The target is a DUF2508 domain-containing protein from the Terrabacteria group, possibly just one domain of it. Its site is a long, mostly helical surface where aliphatic and aromatic side chains lie among polar and charged ones.

Target sequence: MKLFKKNQDEFNKELLKEIANTQKELESAYSNFENVVDPDLIDSCIYQVNAIQHRYKFLLKQVKNSAPYSV

The starting design, a helical minibinder of 84 residues: SKEEVKNAAKLLAILEIGTKYLAMLDELLPEFQAARGGRQKELKKEIMRTFRAWAKELNDALAAIQKMDEAEARAKLKELIAQQ

Here is the predicted structure of the unmutated complex.
Amino acid sequence: MKLFKKNQDEFNKELLKEIANTQKELESAYSNFENVVDPDLIDSCIYQVNAIQHRYKFLLKQVKNSAPYSV
Amino acid sequence: SKEEVKNAAKLLAILEIGTKYLAMLDELLPEFQAARGGRQKELKKEIMRTFRAWAKELNDALAAIQKMDEAEARAKLKELIAQQ
């Protein structure tokens, strides 16, 4: 019936919401990059992309390790 | 529930696809910043293509997961967990 503990489902829902906000930030970065090539903006993009990459790698580990999945 | 399985599958798909494309951008953006002239224009096009490919792959994966029945979603989740 249920594959997940209640806490895991709530955790996944909160992460989905947090990641949706992150995706909006990336869409904004894409729009800025498309329209304006300012060196300071490109620097910001580089740091933002690197930070989000590391966050996603960490979250990927957390989701895979956080709960036993019964299949 | 089916929705709980789909949420986990969507989350893993977003993170897997995102990690792949962010790694590509992490390599391209500093090279773009350092480049000049024709090389810089080529890198801009590649970066734009990378963003568009990311959006397409992500949207396709999420739409596919949303359409799944429970058995399909469980199989997809098992697949995503096994990826290394």

All structures and changes in binding described here are predictions, not measurements. Each round makes one replacement in the running best. Residues belong to the binder unless marked as the target's.

Round 1. E16, in helix 1, lies against target L60 and forms a salt bridge with target K64. What does E16T do?

Result: Predicted binding is greatly reduced. Threonine only grazes target L60, and L12 and Q83 also lose target K64. The short, neutral side chain probably cannot replace glutamate's reach and charge.

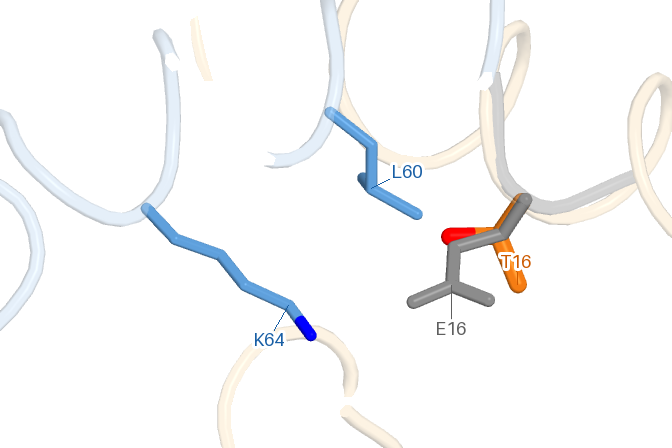
E16T beside target L60 and K64, with the old side chain gray, the new one orange and target residues blue. These views use one predicted model apiece and draw its polar contacts as dashes; the discussion ignores those that don't recur across predictions.

Round 2. S1, in a loop, has no stable target contact. How does S1W fare?

Result: It is computed to be unfavorable. Tryptophan merely brushes target K2, and L12 leaves target K64. These small changes offer no clear explanation.

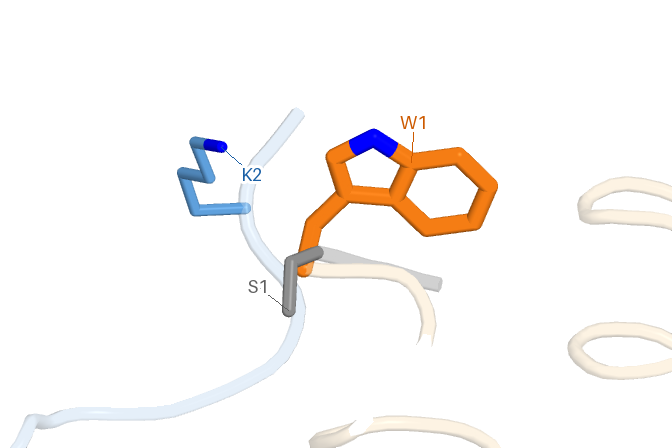
S1W with target K2.

Round 3. A55, in helix 2, makes no lasting contact with the target. What follows from A55V?

Result: The predicted effect is positive, and A55V joins the running best. Valine lightly touches target Q23 and E27, while I47 gains target Y30 and F51 gains target L26 and E27. A little extra bulk may help seat this helix.

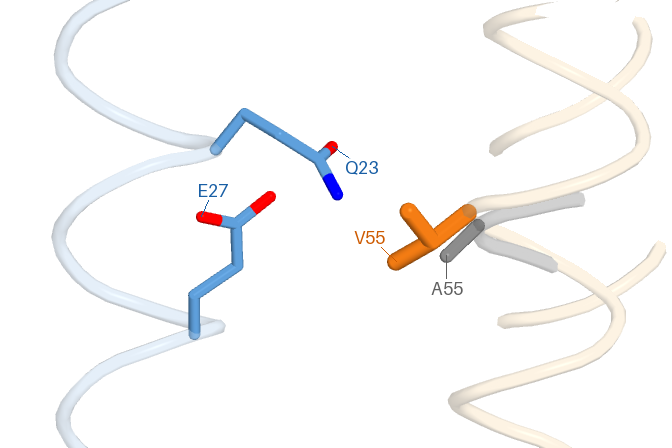
A55V with target Q23 and E27.

Round 4. D26, in helix 1, now skims target V49, N50 and Q53. What happens when D26K reverses its charge?

Result: The replacement is expected to reduce affinity. Lysine rests on target N50, but L29, I47 and L58 each lose a contact. Positive charge may be unwelcome on a stretch that includes target K57.

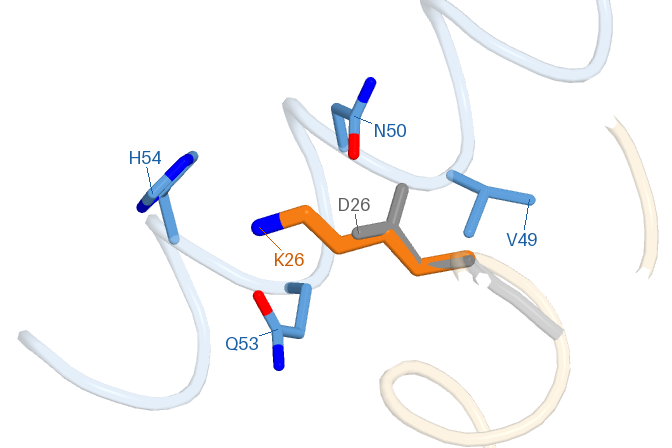
D26K with target V49, N50, Q53 and H54.

Round 5. From the same light contacts, what does lengthening the acid with D26E do?

Result: Predicted binding is about unchanged, so D26 stays. Glutamate meets target Q53 and T19 gains contacts, while L29 and Q33 lose some. With the charge preserved, these shifts may cancel.

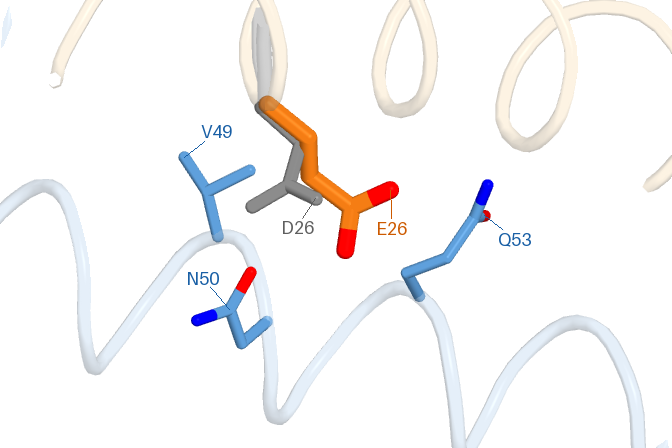
D26E with target V49, N50 and Q53.

Round 6. L11, in helix 1, nestles among target N12, L15, L16 and V63. What is the effect of L11Y?

Result: The variant is far inferior by the score, and its placement on the target is too uncertain to describe. This largely nonpolar pocket probably cannot accommodate tyrosine's ring and hydroxyl.

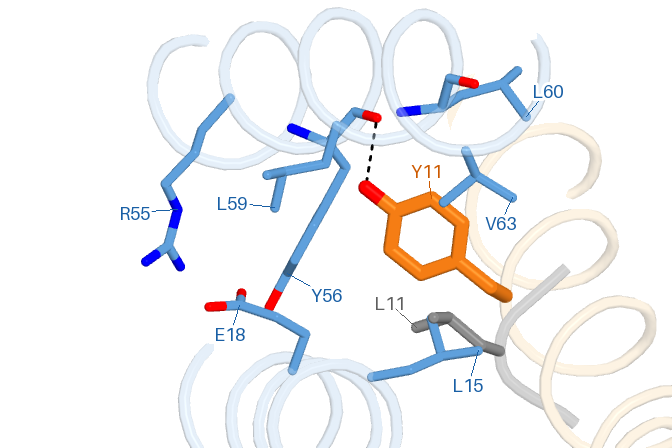
L11Y with target residues including L15, Y56, L59 and V63.

Round 7. A64, in helix 2, has no regular partner on the target. What does A64S bring?

Result: The predicted effect is roughly neutral, and alanine is kept. Serine finds no partner either, as expected away from the interface.

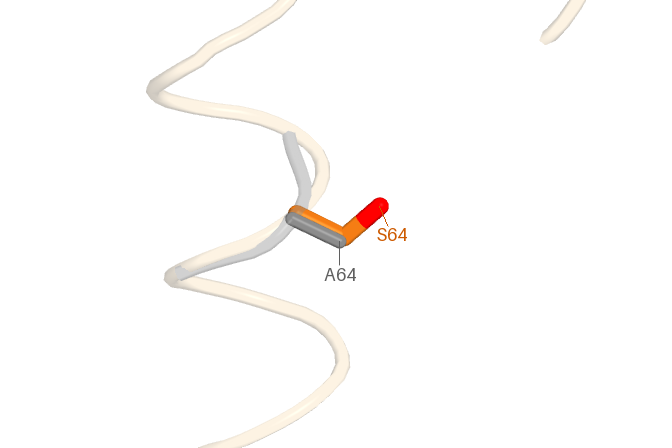
A64S, with no target residue near enough to draw.

Round 8. V55 sits just within reach of target Q23 and E27. How does V55I compare?

Result: It is computed to be unfavorable. Isoleucine presses on target E27, but the contacts of I47 with target Y30 and F51 with target L26 disappear. One more carbon seems to undo much of the fit gained with valine.

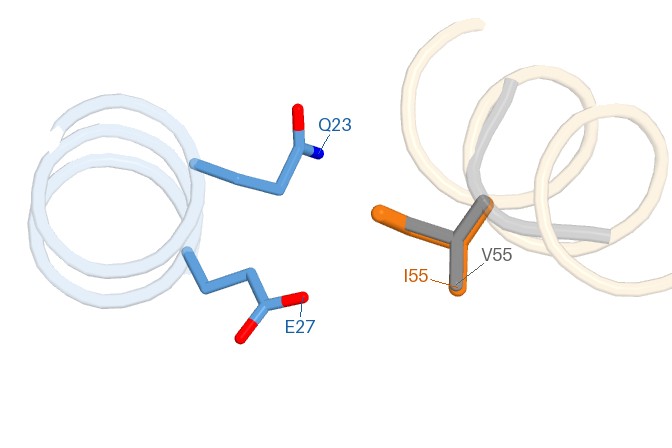
V55I with target Q23 and E27.

Round 9. F51, in helix 2, spans target L26, E27 and Y30. What happens with F51V?

Result: Predicted binding is reduced. Valine retains only target Y30, suggesting that a broad side chain is needed to cover this patch.

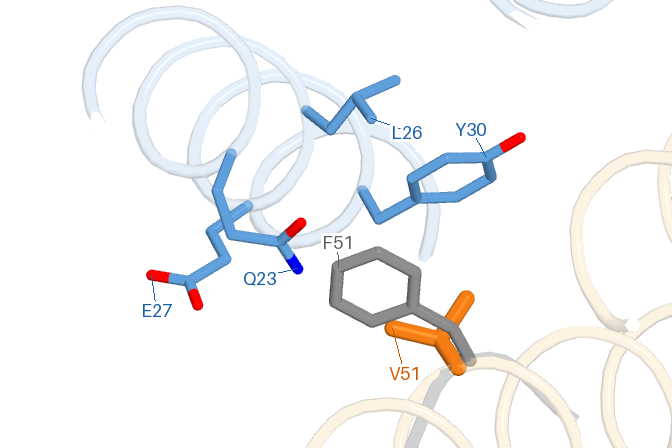
F51V with target Q23, L26, E27 and Y30.

Round 10. D26 has only glancing contact with target V49, N50 and Q53. How does the hydrophobic replacement D26I fare?

Result: The predicted effect is negative. Isoleucine packs against all three, yet Q33, I47 and F51 each lose a contact. Closer local packing apparently does not make up for the missing charge and the disturbance elsewhere.

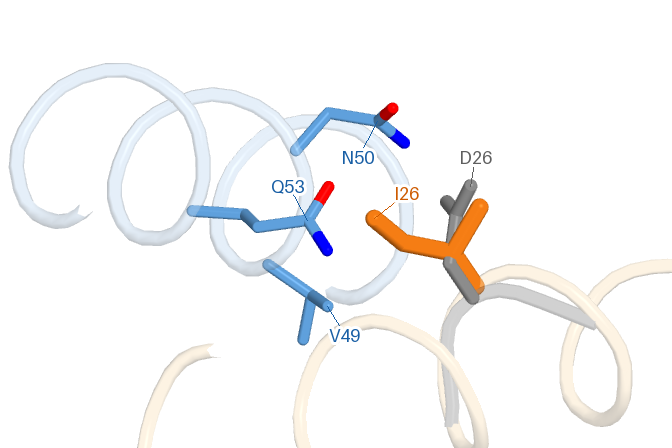
D26I with target V49, N50 and Q53.

Round 11. Beside those same target residues, what does D26N, an amide in place of the acid, do?

Result: It is expected to reduce affinity, despite a hydrogen bond to target Q53. Asparagine is nearly the same shape as aspartate, so the comparison points to the value of negative charge.

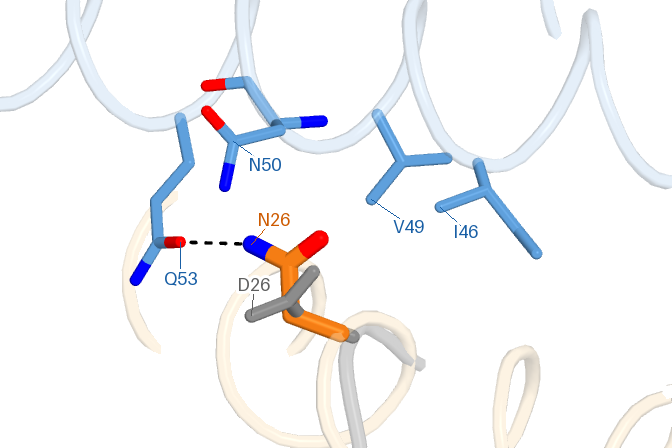
D26N with target I46, V49, N50 and Q53.

Round 12. What if D26Y puts an aromatic ring where aspartate brushes target V49, N50 and Q53?

Result: Predicted binding is sharply reduced. Tyrosine reaches target I46, Y47 and N50, while E16 loses target L60 and its salt bridge with target K64. Besides removing the charge, the ring may unsettle helix 1.

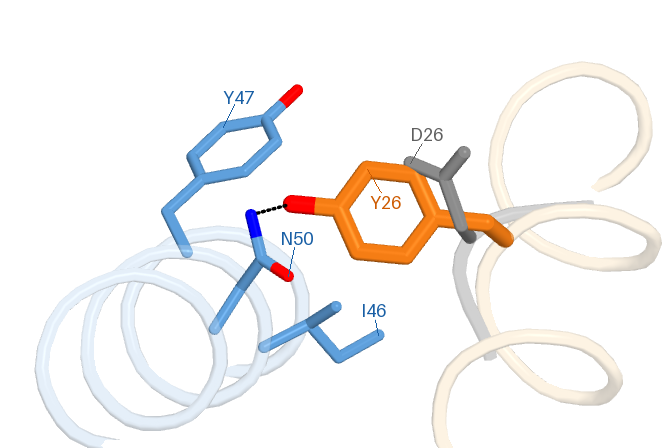
D26Y with target I46, Y47 and N50, the old binder overlaid on the new pose.

Round 13. I14, in helix 1, rests against target I19. What comes of I14F?

Result: It is computed to be strongly unfavorable. Phenylalanine touches target I19 and Y56, but the binder shifts, separating L15 from target I19 and E16 from target L60 and K64. The ring likely acts as a wedge.

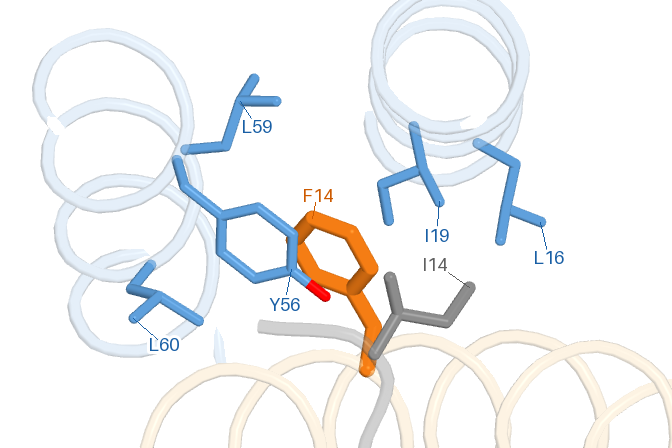
I14F with target L16, I19, Y56, L59 and L60.

Round 14. D26 borders target V49, N50 and Q53. How does D26T, with its small polar side chain, compare?

Result: It is inferior by the score. Threonine contacts target V49 and N50, while I47 loses target Y30 and M48 loses target F33. Again, the absent charge is a plausible cause.

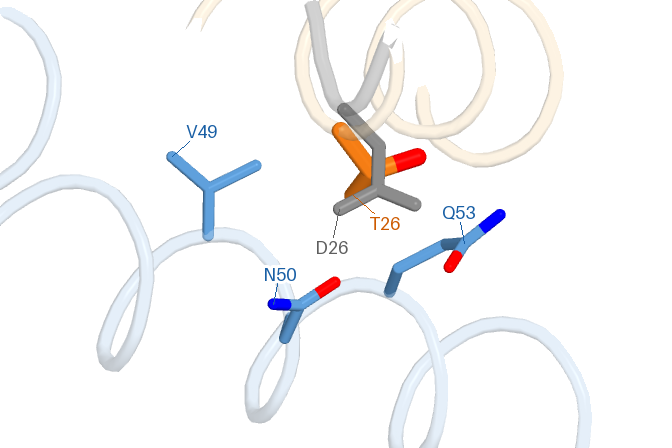
D26T with target V49, N50 and Q53.

Round 15. V5, early in helix 1, leans on target F4. What does V5I change?

Result: Predicted binding stays about the same, and valine remains. Isoleucine contacts target L3 instead, probably an even exchange of nonpolar partners.

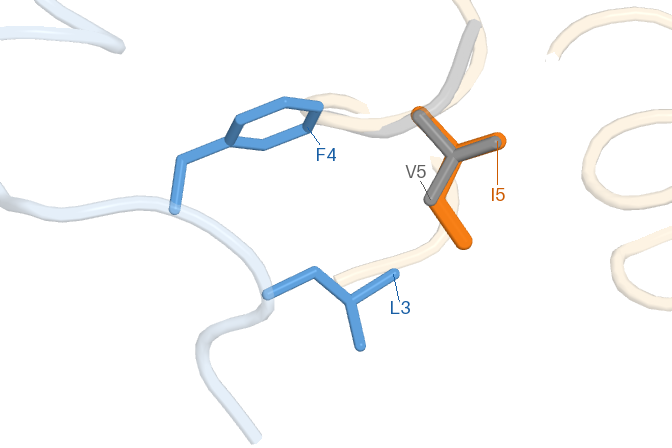
V5I with target L3 and F4.

Round 16. I47, in helix 2, lies against target Y30 and F33. What is the effect of the isomeric replacement I47L?

Result: The predicted effect is negative. Leucine keeps target F33 but misses target Y30, so isoleucine's branching seems better shaped for this aromatic pair.

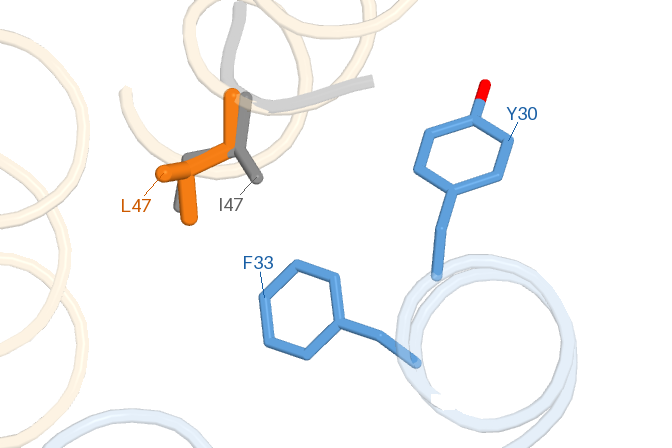
I47L with target Y30 and F33.

Round 17. Q33, in helix 1, touches target I42 and I46 and hydrogen-bonds to target D43. How does Q33W fare?

Result: It is expected to reduce affinity. Tryptophan keeps both isoleucine contacts but drops the hydrogen bond, a loss its larger surface apparently does not repay.

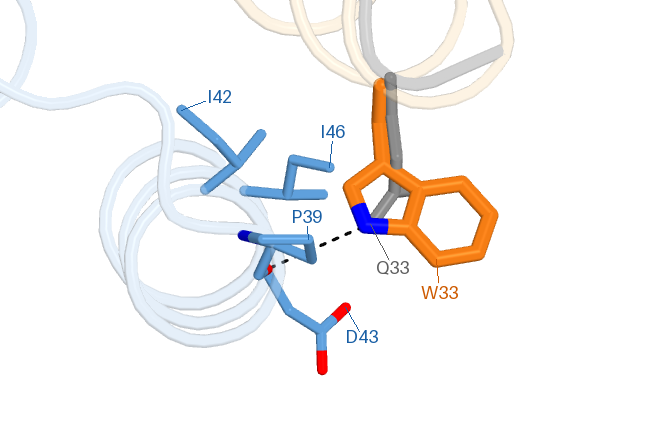
Q33W with target P39, I42, D43 and I46.

Round 18. L22, in helix 1, contacts target V49, I52, Q53 and Y56. What does L22F do?

Result: It is computed to be favorable and enters the running best. Phenylalanine covers target Q53, Y56, K57 and L60. Meanwhile A8 gains target P68 and L12 gains target P68 and Y69, although L12 and L15 give up other contacts. The ring probably suits this broad surface of aromatic and long side chains.

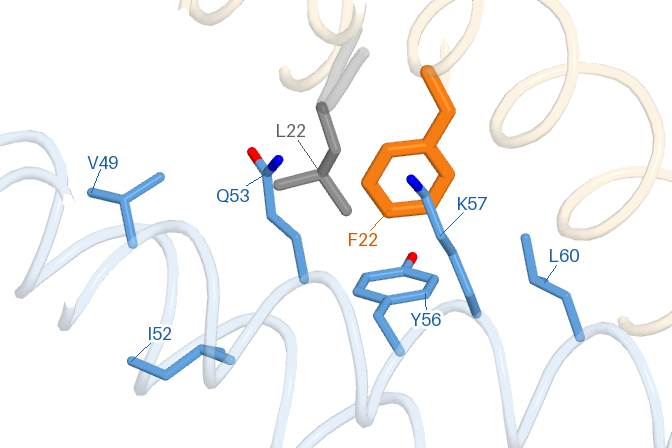
L22F with target V49, I52, Q53, Y56, K57 and L60.

The overall best design carries A55V and L22F. It is far superior to the start by the score, and its interface is predicted with confidence.

Final sequence: SKEEVKNAAKLLAILEIGTKYFAMLDELLPEFQAARGGRQKELKKEIMRTFRAWVKELNDALAAIQKMDEAEARAKLKELIAQQ

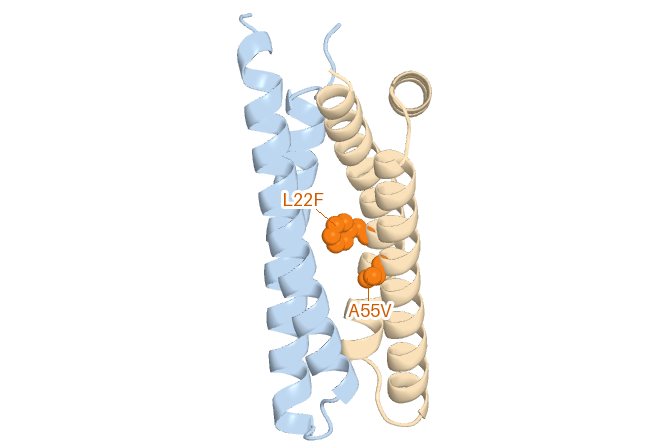
The final complex, with the target pale blue, the binder pale orange and the side chains from A55V and L22F as orange spheres.

Against this target, the predictions favor two helices with closely fitted nonpolar side chains. On helix 1, they favor leucine at 11 for the pocket around target L15, L16 and V63, isoleucine at 14 against target I19, and phenylalanine at 22 over target Y56 and L60. On helix 2, they favor isoleucine at 47 against target Y30 and F33, a broad ring at 51 across target L26, E27 and Y30, and valine rather than alanine or isoleucine at 55.

Among polar positions, they favor an acid at 26, which in the final model forms a salt bridge with target K57. Glutamate is preferred to threonine at 16 and glutamine to tryptophan at 33, although both comparisons precede L22F, and their earlier polar bonds do not appear in the final interface.

The predictions argue against aromatic bulk at 11, 14 and 26, a neutral or positive residue at 26, and a smaller side chain at 51. Extra contacts at one position are a poor guide when they cost packing elsewhere along the helices.